# Designing a nanobody against a Haloarculaceae N-acetyltransferase

The target is an N-acetyltransferase from Haloarculaceae, a family of salt-loving archaea. The site spans its N-terminal strand, nearby loops and a neighbouring helix. All structures and binding effects here are predicted by computation, and none has been measured.

Target: MPGPVFCHSERLTYRLVDEGDYEFVRSNWNNPHVWRRMPINEALSRDGIAEWVEADETMHLLVCSDDDPETPLGLVYLFDIAPRSGHAELGYWLVPEAQGQGYATEAVDRCLQFAFGDQRLHKVIARIFAANGPSRRVVERFDFREEGRLREYHYTDGEYRDLLIYGLLSSEWDSA

Starting nanobody: EVQLVESGGGLVQAGGSLRLSCVASGITISEKVSAWYRQPPGNERDWVATIYRNMTAYADSVKGRFTVSRDNAKNTLYLQMNSLEPEDTATYYCWDDSEKIWGQGTLVTVSS

Co-folded model of the target and the binder:
């Protein structure tokens, strides 16, 4: 059984990750369409996914379309949530067939509403490979500012890649 | 045996407030997803609000005006509705994911 519905946006339904979803998350997390585009160094086992999903300082939402809410299209999540200092890091990915349809923008917006509206965080950051134009455009639509560039920070797919650090303050966020 | 019973609906003028209750029996709601939905006359059931542990989420149309909460000792889910508008007129249902059940609904009518 897929996890329970948590919230909705215009075209998307967001579900909590449950045991029935672990294989979807694991197989996509370990697939080149994710790890080549994201700063991750290690594959996750099924037990590793369970621990990651259940970690106290994280929130994970499966992205599903309203038209077929039982079939997940990707994941949007906050991690390294620091309640006292009021910051967290945003991550997301979509399966290839769900890309290019504005779903990433819609999912990120929903996640920011949770971070700033419900959790009352002060700041959200995102780390994005400099070469990942699509992900950069998504966060830039929300007025994230580039705050740093870590040169040759990540080794993936046979080369060293620059990692950009983007930040958004709660005072700069304007929910649509 | 397992059921959710909503109450607290009624007629209220625009700008008013109501507090809906959803009492659970045969199940415990404290650590599962619980939600409020509403069905305006002649329309489909729309999501209103969700609570899970310390996390809440709201539909855009009610954000800032409605607050979802629960009282574990009373096994009860609440919806505090403030600054009510005629567009809030609907039958309100609670949902519990543990047994995947709906309540029977409580009607809220907001007059102008």

Numbering runs sequentially along each chain, without an antibody numbering scheme. Initially, binder T50, Y52, M55 and A57 in CDR2 surround target F6. Binder V33 and D97 rest on target P4, and framework W47 covers target C7 and H8.

Each design modifies the running best, at first the starting nanobody. Replacements are carried forward only when predicted affinity increases.

## The loops facing the N-terminal strand

Problem: What do V33Y in CDR1 and Y52F in CDR2 do together?

Solution: Predicted affinity decreases sharply. V33 originally touches target P4, and Y52 target F6 and L16, but the variant cannot be placed reliably. Either the added bulk or the missing hydroxyl could be responsible.

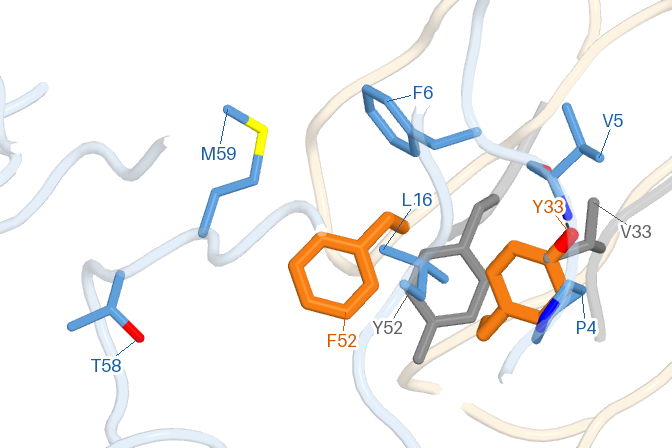
Y52F and V33Y near target P4, F6 and L16, with old side chains gray, new ones orange and target residues blue. Each close-up shows one of several predicted models, with close polar atoms joined by dashes; a bond that most other predictions lack is treated as absent in the text.

Problem: How does T56K in CDR2 fare alongside K100W in CDR3?

Solution: There is a large decrease in predicted affinity. T56 only grazes target F6, F114 and D118, and K100 target M1. Lysine could in principle pair with D118, but no dependable pose emerges, and these faint contacts do not explain why.

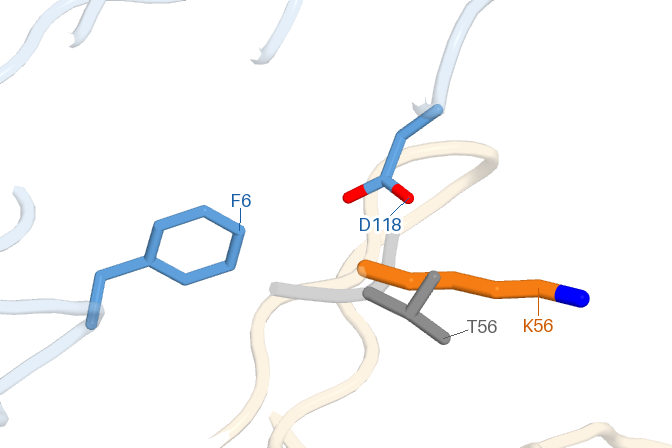
T56K with target F6 and D118.

Problem: What follows from T50Y and A57Y, both in CDR2?

Solution: Predicted affinity decreases greatly, and the binding mode becomes uncertain. Both original residues lie against target F6, with T50 also hydrogen-bonding to its backbone. Two added rings probably overcrowd this space.

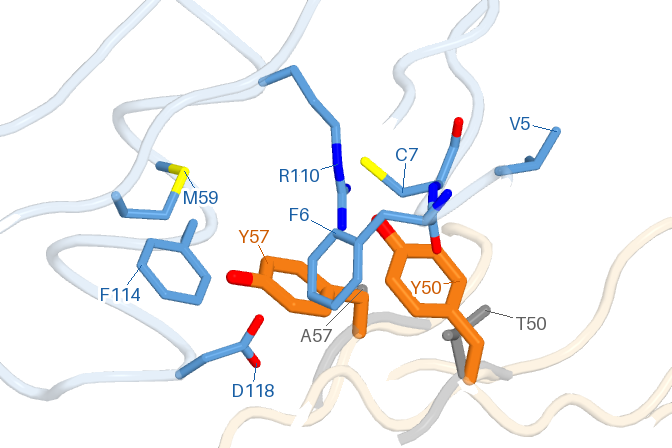
A57Y and T50Y, laid onto the earlier pose, near target F6, C7 and F114.

## The CDR2 flank and neighbouring loops

Problem: What happens with T56S and Y58H in CDR2?

Solution: Predicted affinity increases, making this the running best. Y58 merely brushes target R110 and D118, whereas H58 hydrogen-bonds to D118 and, through its backbone, to R110. S56 stays in light contact. The compact, polar histidine plausibly suits this charged patch, though neither replacement is tested alone.

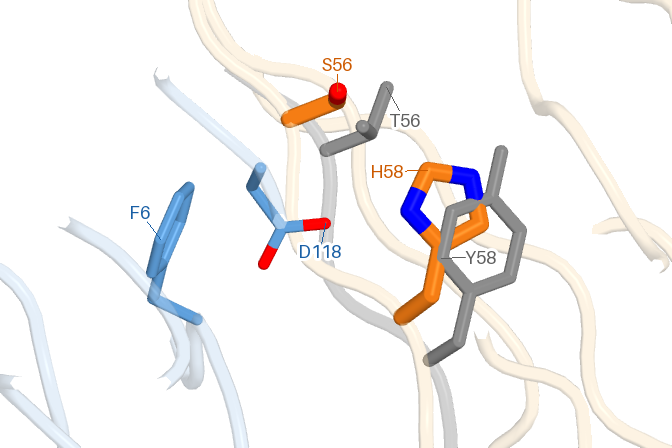
T56S and Y58H with target F6 and D118.

Problem: How does the running best respond to V33F and S56R?

Solution: Its predicted affinity decreases steeply. F33 reaches beyond target P4 to F6 and L16, while R56 only skims target D118. The binder shifts, gaining a salt bridge from K32 to target E54 but losing H58's hydrogen bond to target D118 and the packing of A57 and D97. The new contacts apparently cannot compensate.

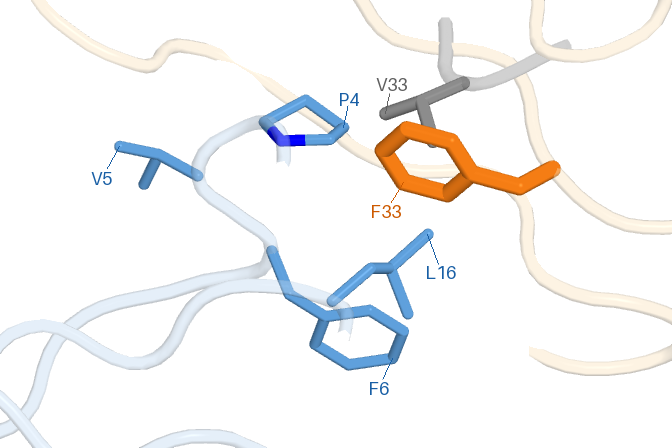
V33F with target P4, V5, F6 and L16.

Problem: What about Y52V with S56L?

Solution: A large decrease in predicted affinity follows. V52 still meets target F6 and L16, and L56 keeps serine's glancing contacts, so the contacts offer no clear explanation. Valine may cover the hydrophobic patch less fully than a ring.

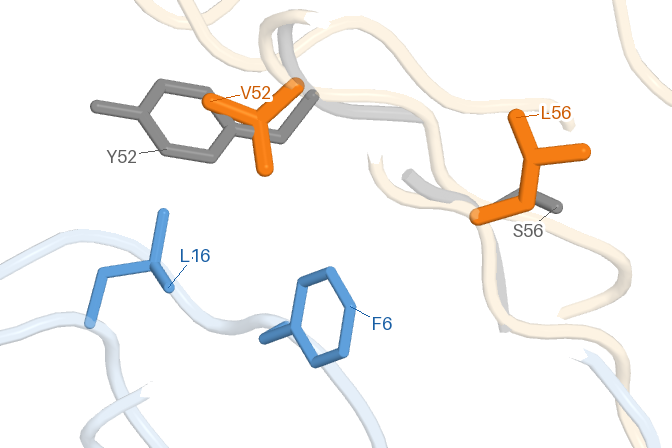
Y52V and S56L with target F6 and L16.

Problem: What does D97S in CDR3 do alone?

Solution: Predicted affinity decreases heavily. D97 rests on target P4, while the serine variant has no trustworthy placement. That one contact does not account for so large an effect.

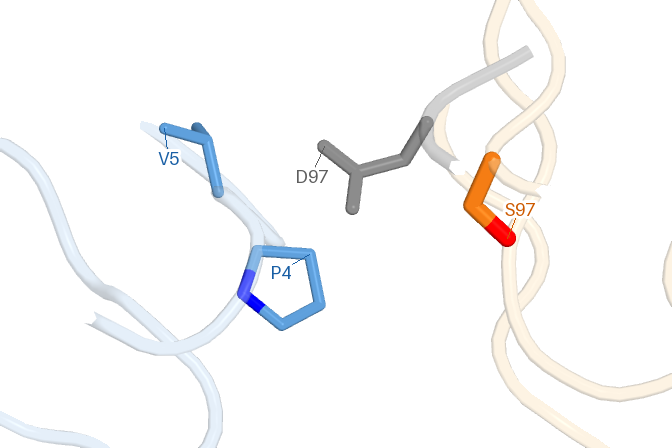
D97S, laid onto the earlier pose, with target P4 and V5.

Problem: What is the effect of M55W in CDR2?

Solution: The design suffers a large decrease in predicted affinity. Methionine touches target M59 and F114, and tryptophan adds target E57, T58, I81 and Q119. However, the binder moves, breaking the hydrogen bonds from T50 to target F6 and from H58 to target D118. The double ring seems to fit only at their expense.

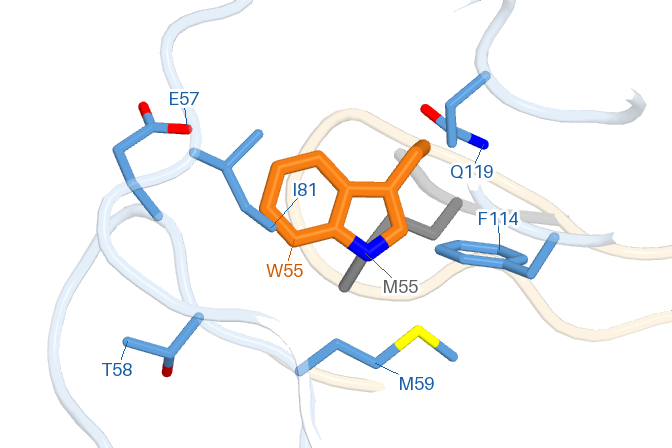
M55W with target T58, M59, I81 and F114.

## Along the CDR2 strands

Problem: What does removing a methyl group through T50S do?

Solution: Predicted affinity increases, and S50 joins the running best. Like threonine, serine packs against target F6 and hydrogen-bonds to its backbone. Binder V33 now also reaches target F6 and L16, suggesting that the smaller side chain lets the surfaces settle closer.

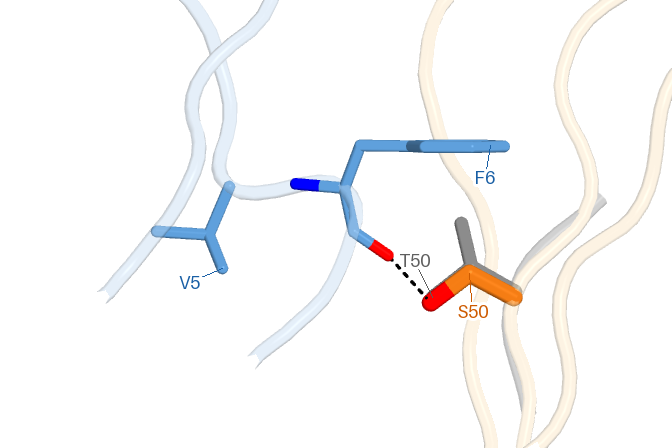
T50S with target V5 and F6.

Problem: How does A57H fare?

Solution: Predicted affinity decreases drastically. Alanine sits against target F6, but histidine leaves the complex without a reliable pose. Together with the earlier design containing A57Y, this suggests there is little room for a ring.

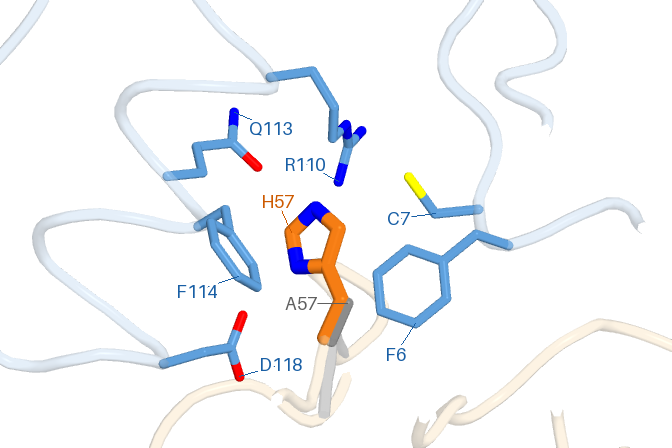
A57H with target F6, R110, F114 and D118.

Problem: And A59L, further along CDR2?

Solution: Here predicted affinity decreases. Alanine lightly touches target R110, whereas leucine makes no consistent target contact. Its extra hydrophobic surface may find no partner at this charged edge.

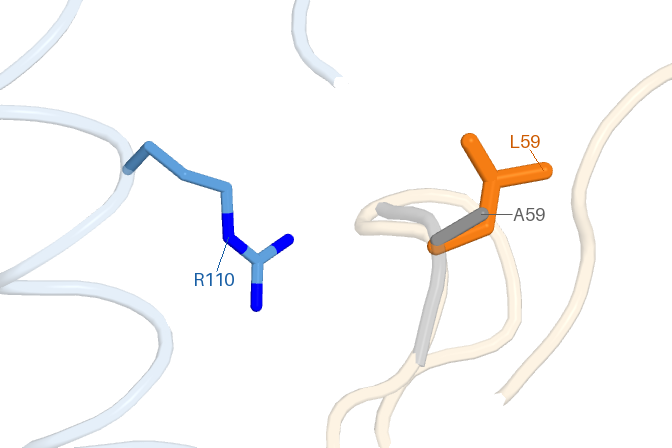
A59L with target R110.

Problem: What comes of combining S50L and H58Q?

Solution: The pair greatly decreases predicted affinity, and no convincing pose remains. Leucine cannot reproduce serine's side-chain hydrogen bond to target F6, and glutamine may not match histidine's bond to target D118. Their separate effects are unknown.

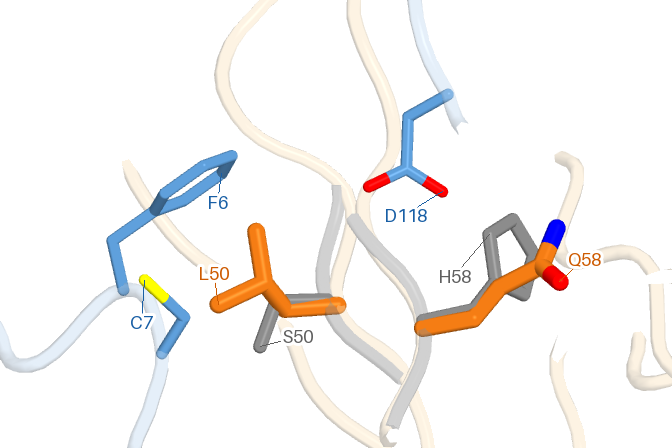
S50L and H58Q, laid onto the earlier pose, with target F6, C7 and D118.

Problem: How do K32R in CDR1 and S50H work together?

Solution: Predicted affinity decreases sharply, leaving the placement unresolved. K32 touches target P4 and forms a salt bridge with target D18. Arginine preserves the charge, so crowding by histidine where S50 meets target F6 is the likelier, though unproven, cause.

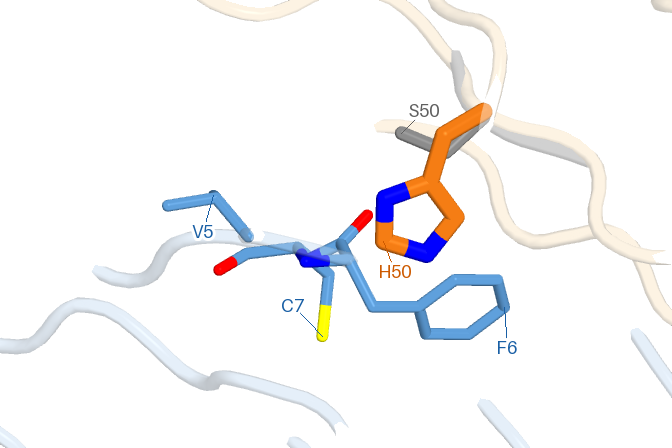
S50H, laid onto the earlier pose, with target V5, F6 and C7.

Problem: What does I51P change?

Solution: It brings a large decrease in predicted affinity. Both residues scarcely touch target F6, yet V33 loses target F6 and L16 while binder W47, Y52 and R53 gain contacts. Proline restricts the backbone and lacks an amide hydrogen, so it may distort the strand between S50 and Y52.

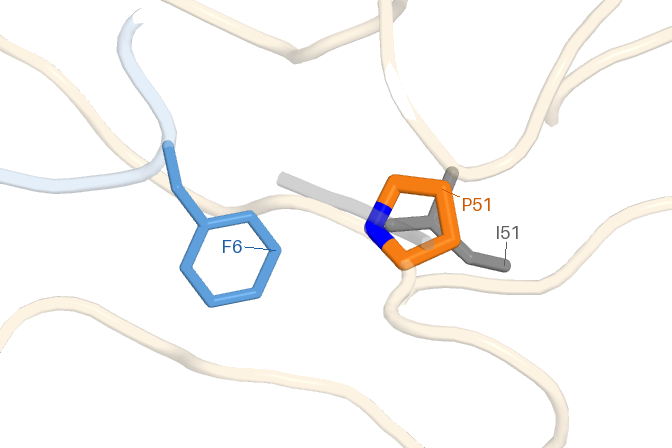
I51P with target F6.

## The hydrophobic surface and its rim

Problem: What do V33Y and Y52F do with S50, S56 and H58 in place?

Solution: Predicted affinity again decreases greatly. Y33 gives up valine's contact with target F6 and hydrogen-bonds to the backbone of target V5, while F52 keeps target F6 and L16 and adds M59. Binder H58 loses its backbone bonds to target R110 and D118, and framework Y37 its bond to target H8. Local gains appear to cost anchors elsewhere.

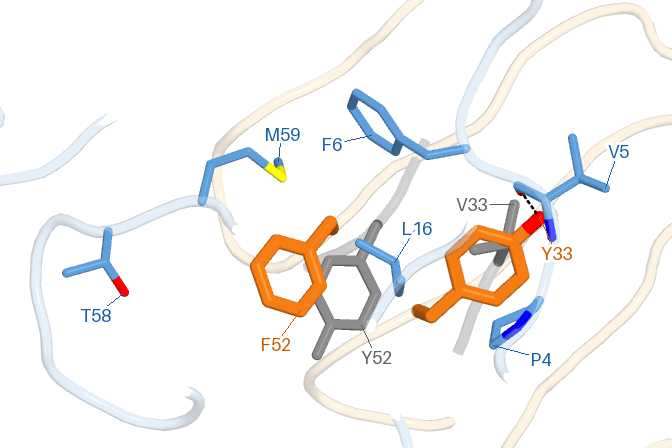
V33Y and Y52F with target V5, F6, L16 and M59.

Problem: What results from pairing M55F with D97S?

Solution: Predicted affinity increases, and both replacements enter the running best. F55 retains methionine's contacts with target M59 and F114 and adds target T58 and I81. S97, like aspartate, rests on target P4, and the backbone of S56 gains a hydrogen bond to target Q119. A single ring plausibly fills this hollow without tryptophan's disruption. D97S alone fared badly in an earlier background, which points toward F55, but M55F is never tested separately.

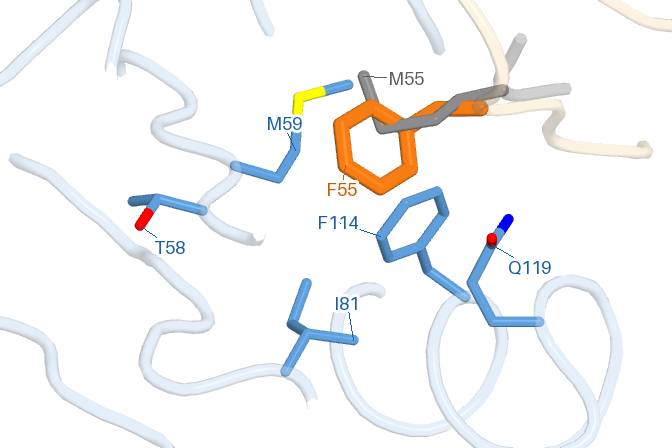
M55F with target T58, M59, I81, F114 and Q119.

## What this target wants

The overall best carries T50S, M55F, T56S, Y58H and D97S. Its interface is modelled with confidence, and its predicted affinity is far above the start's.

Final nanobody: EVQLVESGGGLVQAGGSLRLSCVASGITISEKVSAWYRQPPGNERDWVASIYRNFSAHADSVKGRFTVSRDNAKNTLYLQMNSLEPEDTATYYCWDSSEKIWGQGTLVTVSS

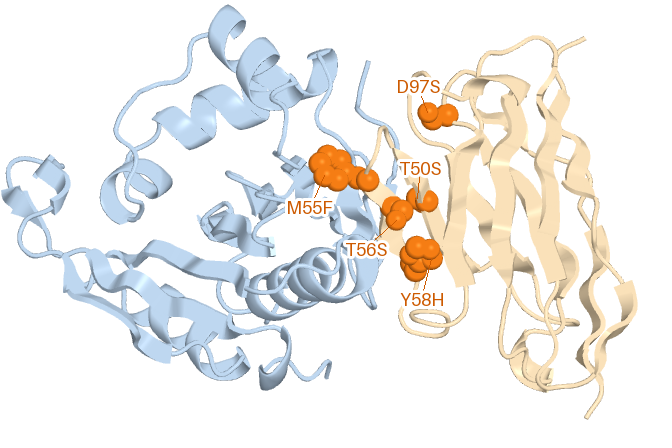
The final complex, with the target pale blue, the binder pale orange and changed side chains as orange spheres.

The predictions favor a close fit around target F6: a small hydrogen-bonding serine at binder position 50, alanine at 57, compact valine at 33 and tyrosine at 52. Beside target M59, I81 and F114, they favor phenylalanine at 55, at least when paired with serine at 97.

Polar contacts secure the modelled rim. Binder H58 bonds to target R110 and D118, S56 to target Q119, and Y37 to target H8, while binder K32 and R53 pair with target D18 and D56 respectively. Framework W47 covers target C7 and H8.

The predictions disfavor proline at 51, tryptophan at 55, histidine at 57 and leucine at 59. Designs with larger residues at 33, 50 or 56 also lose predicted affinity, though always with a second replacement present. Extra contacts are favored when the existing hydrogen bonds survive.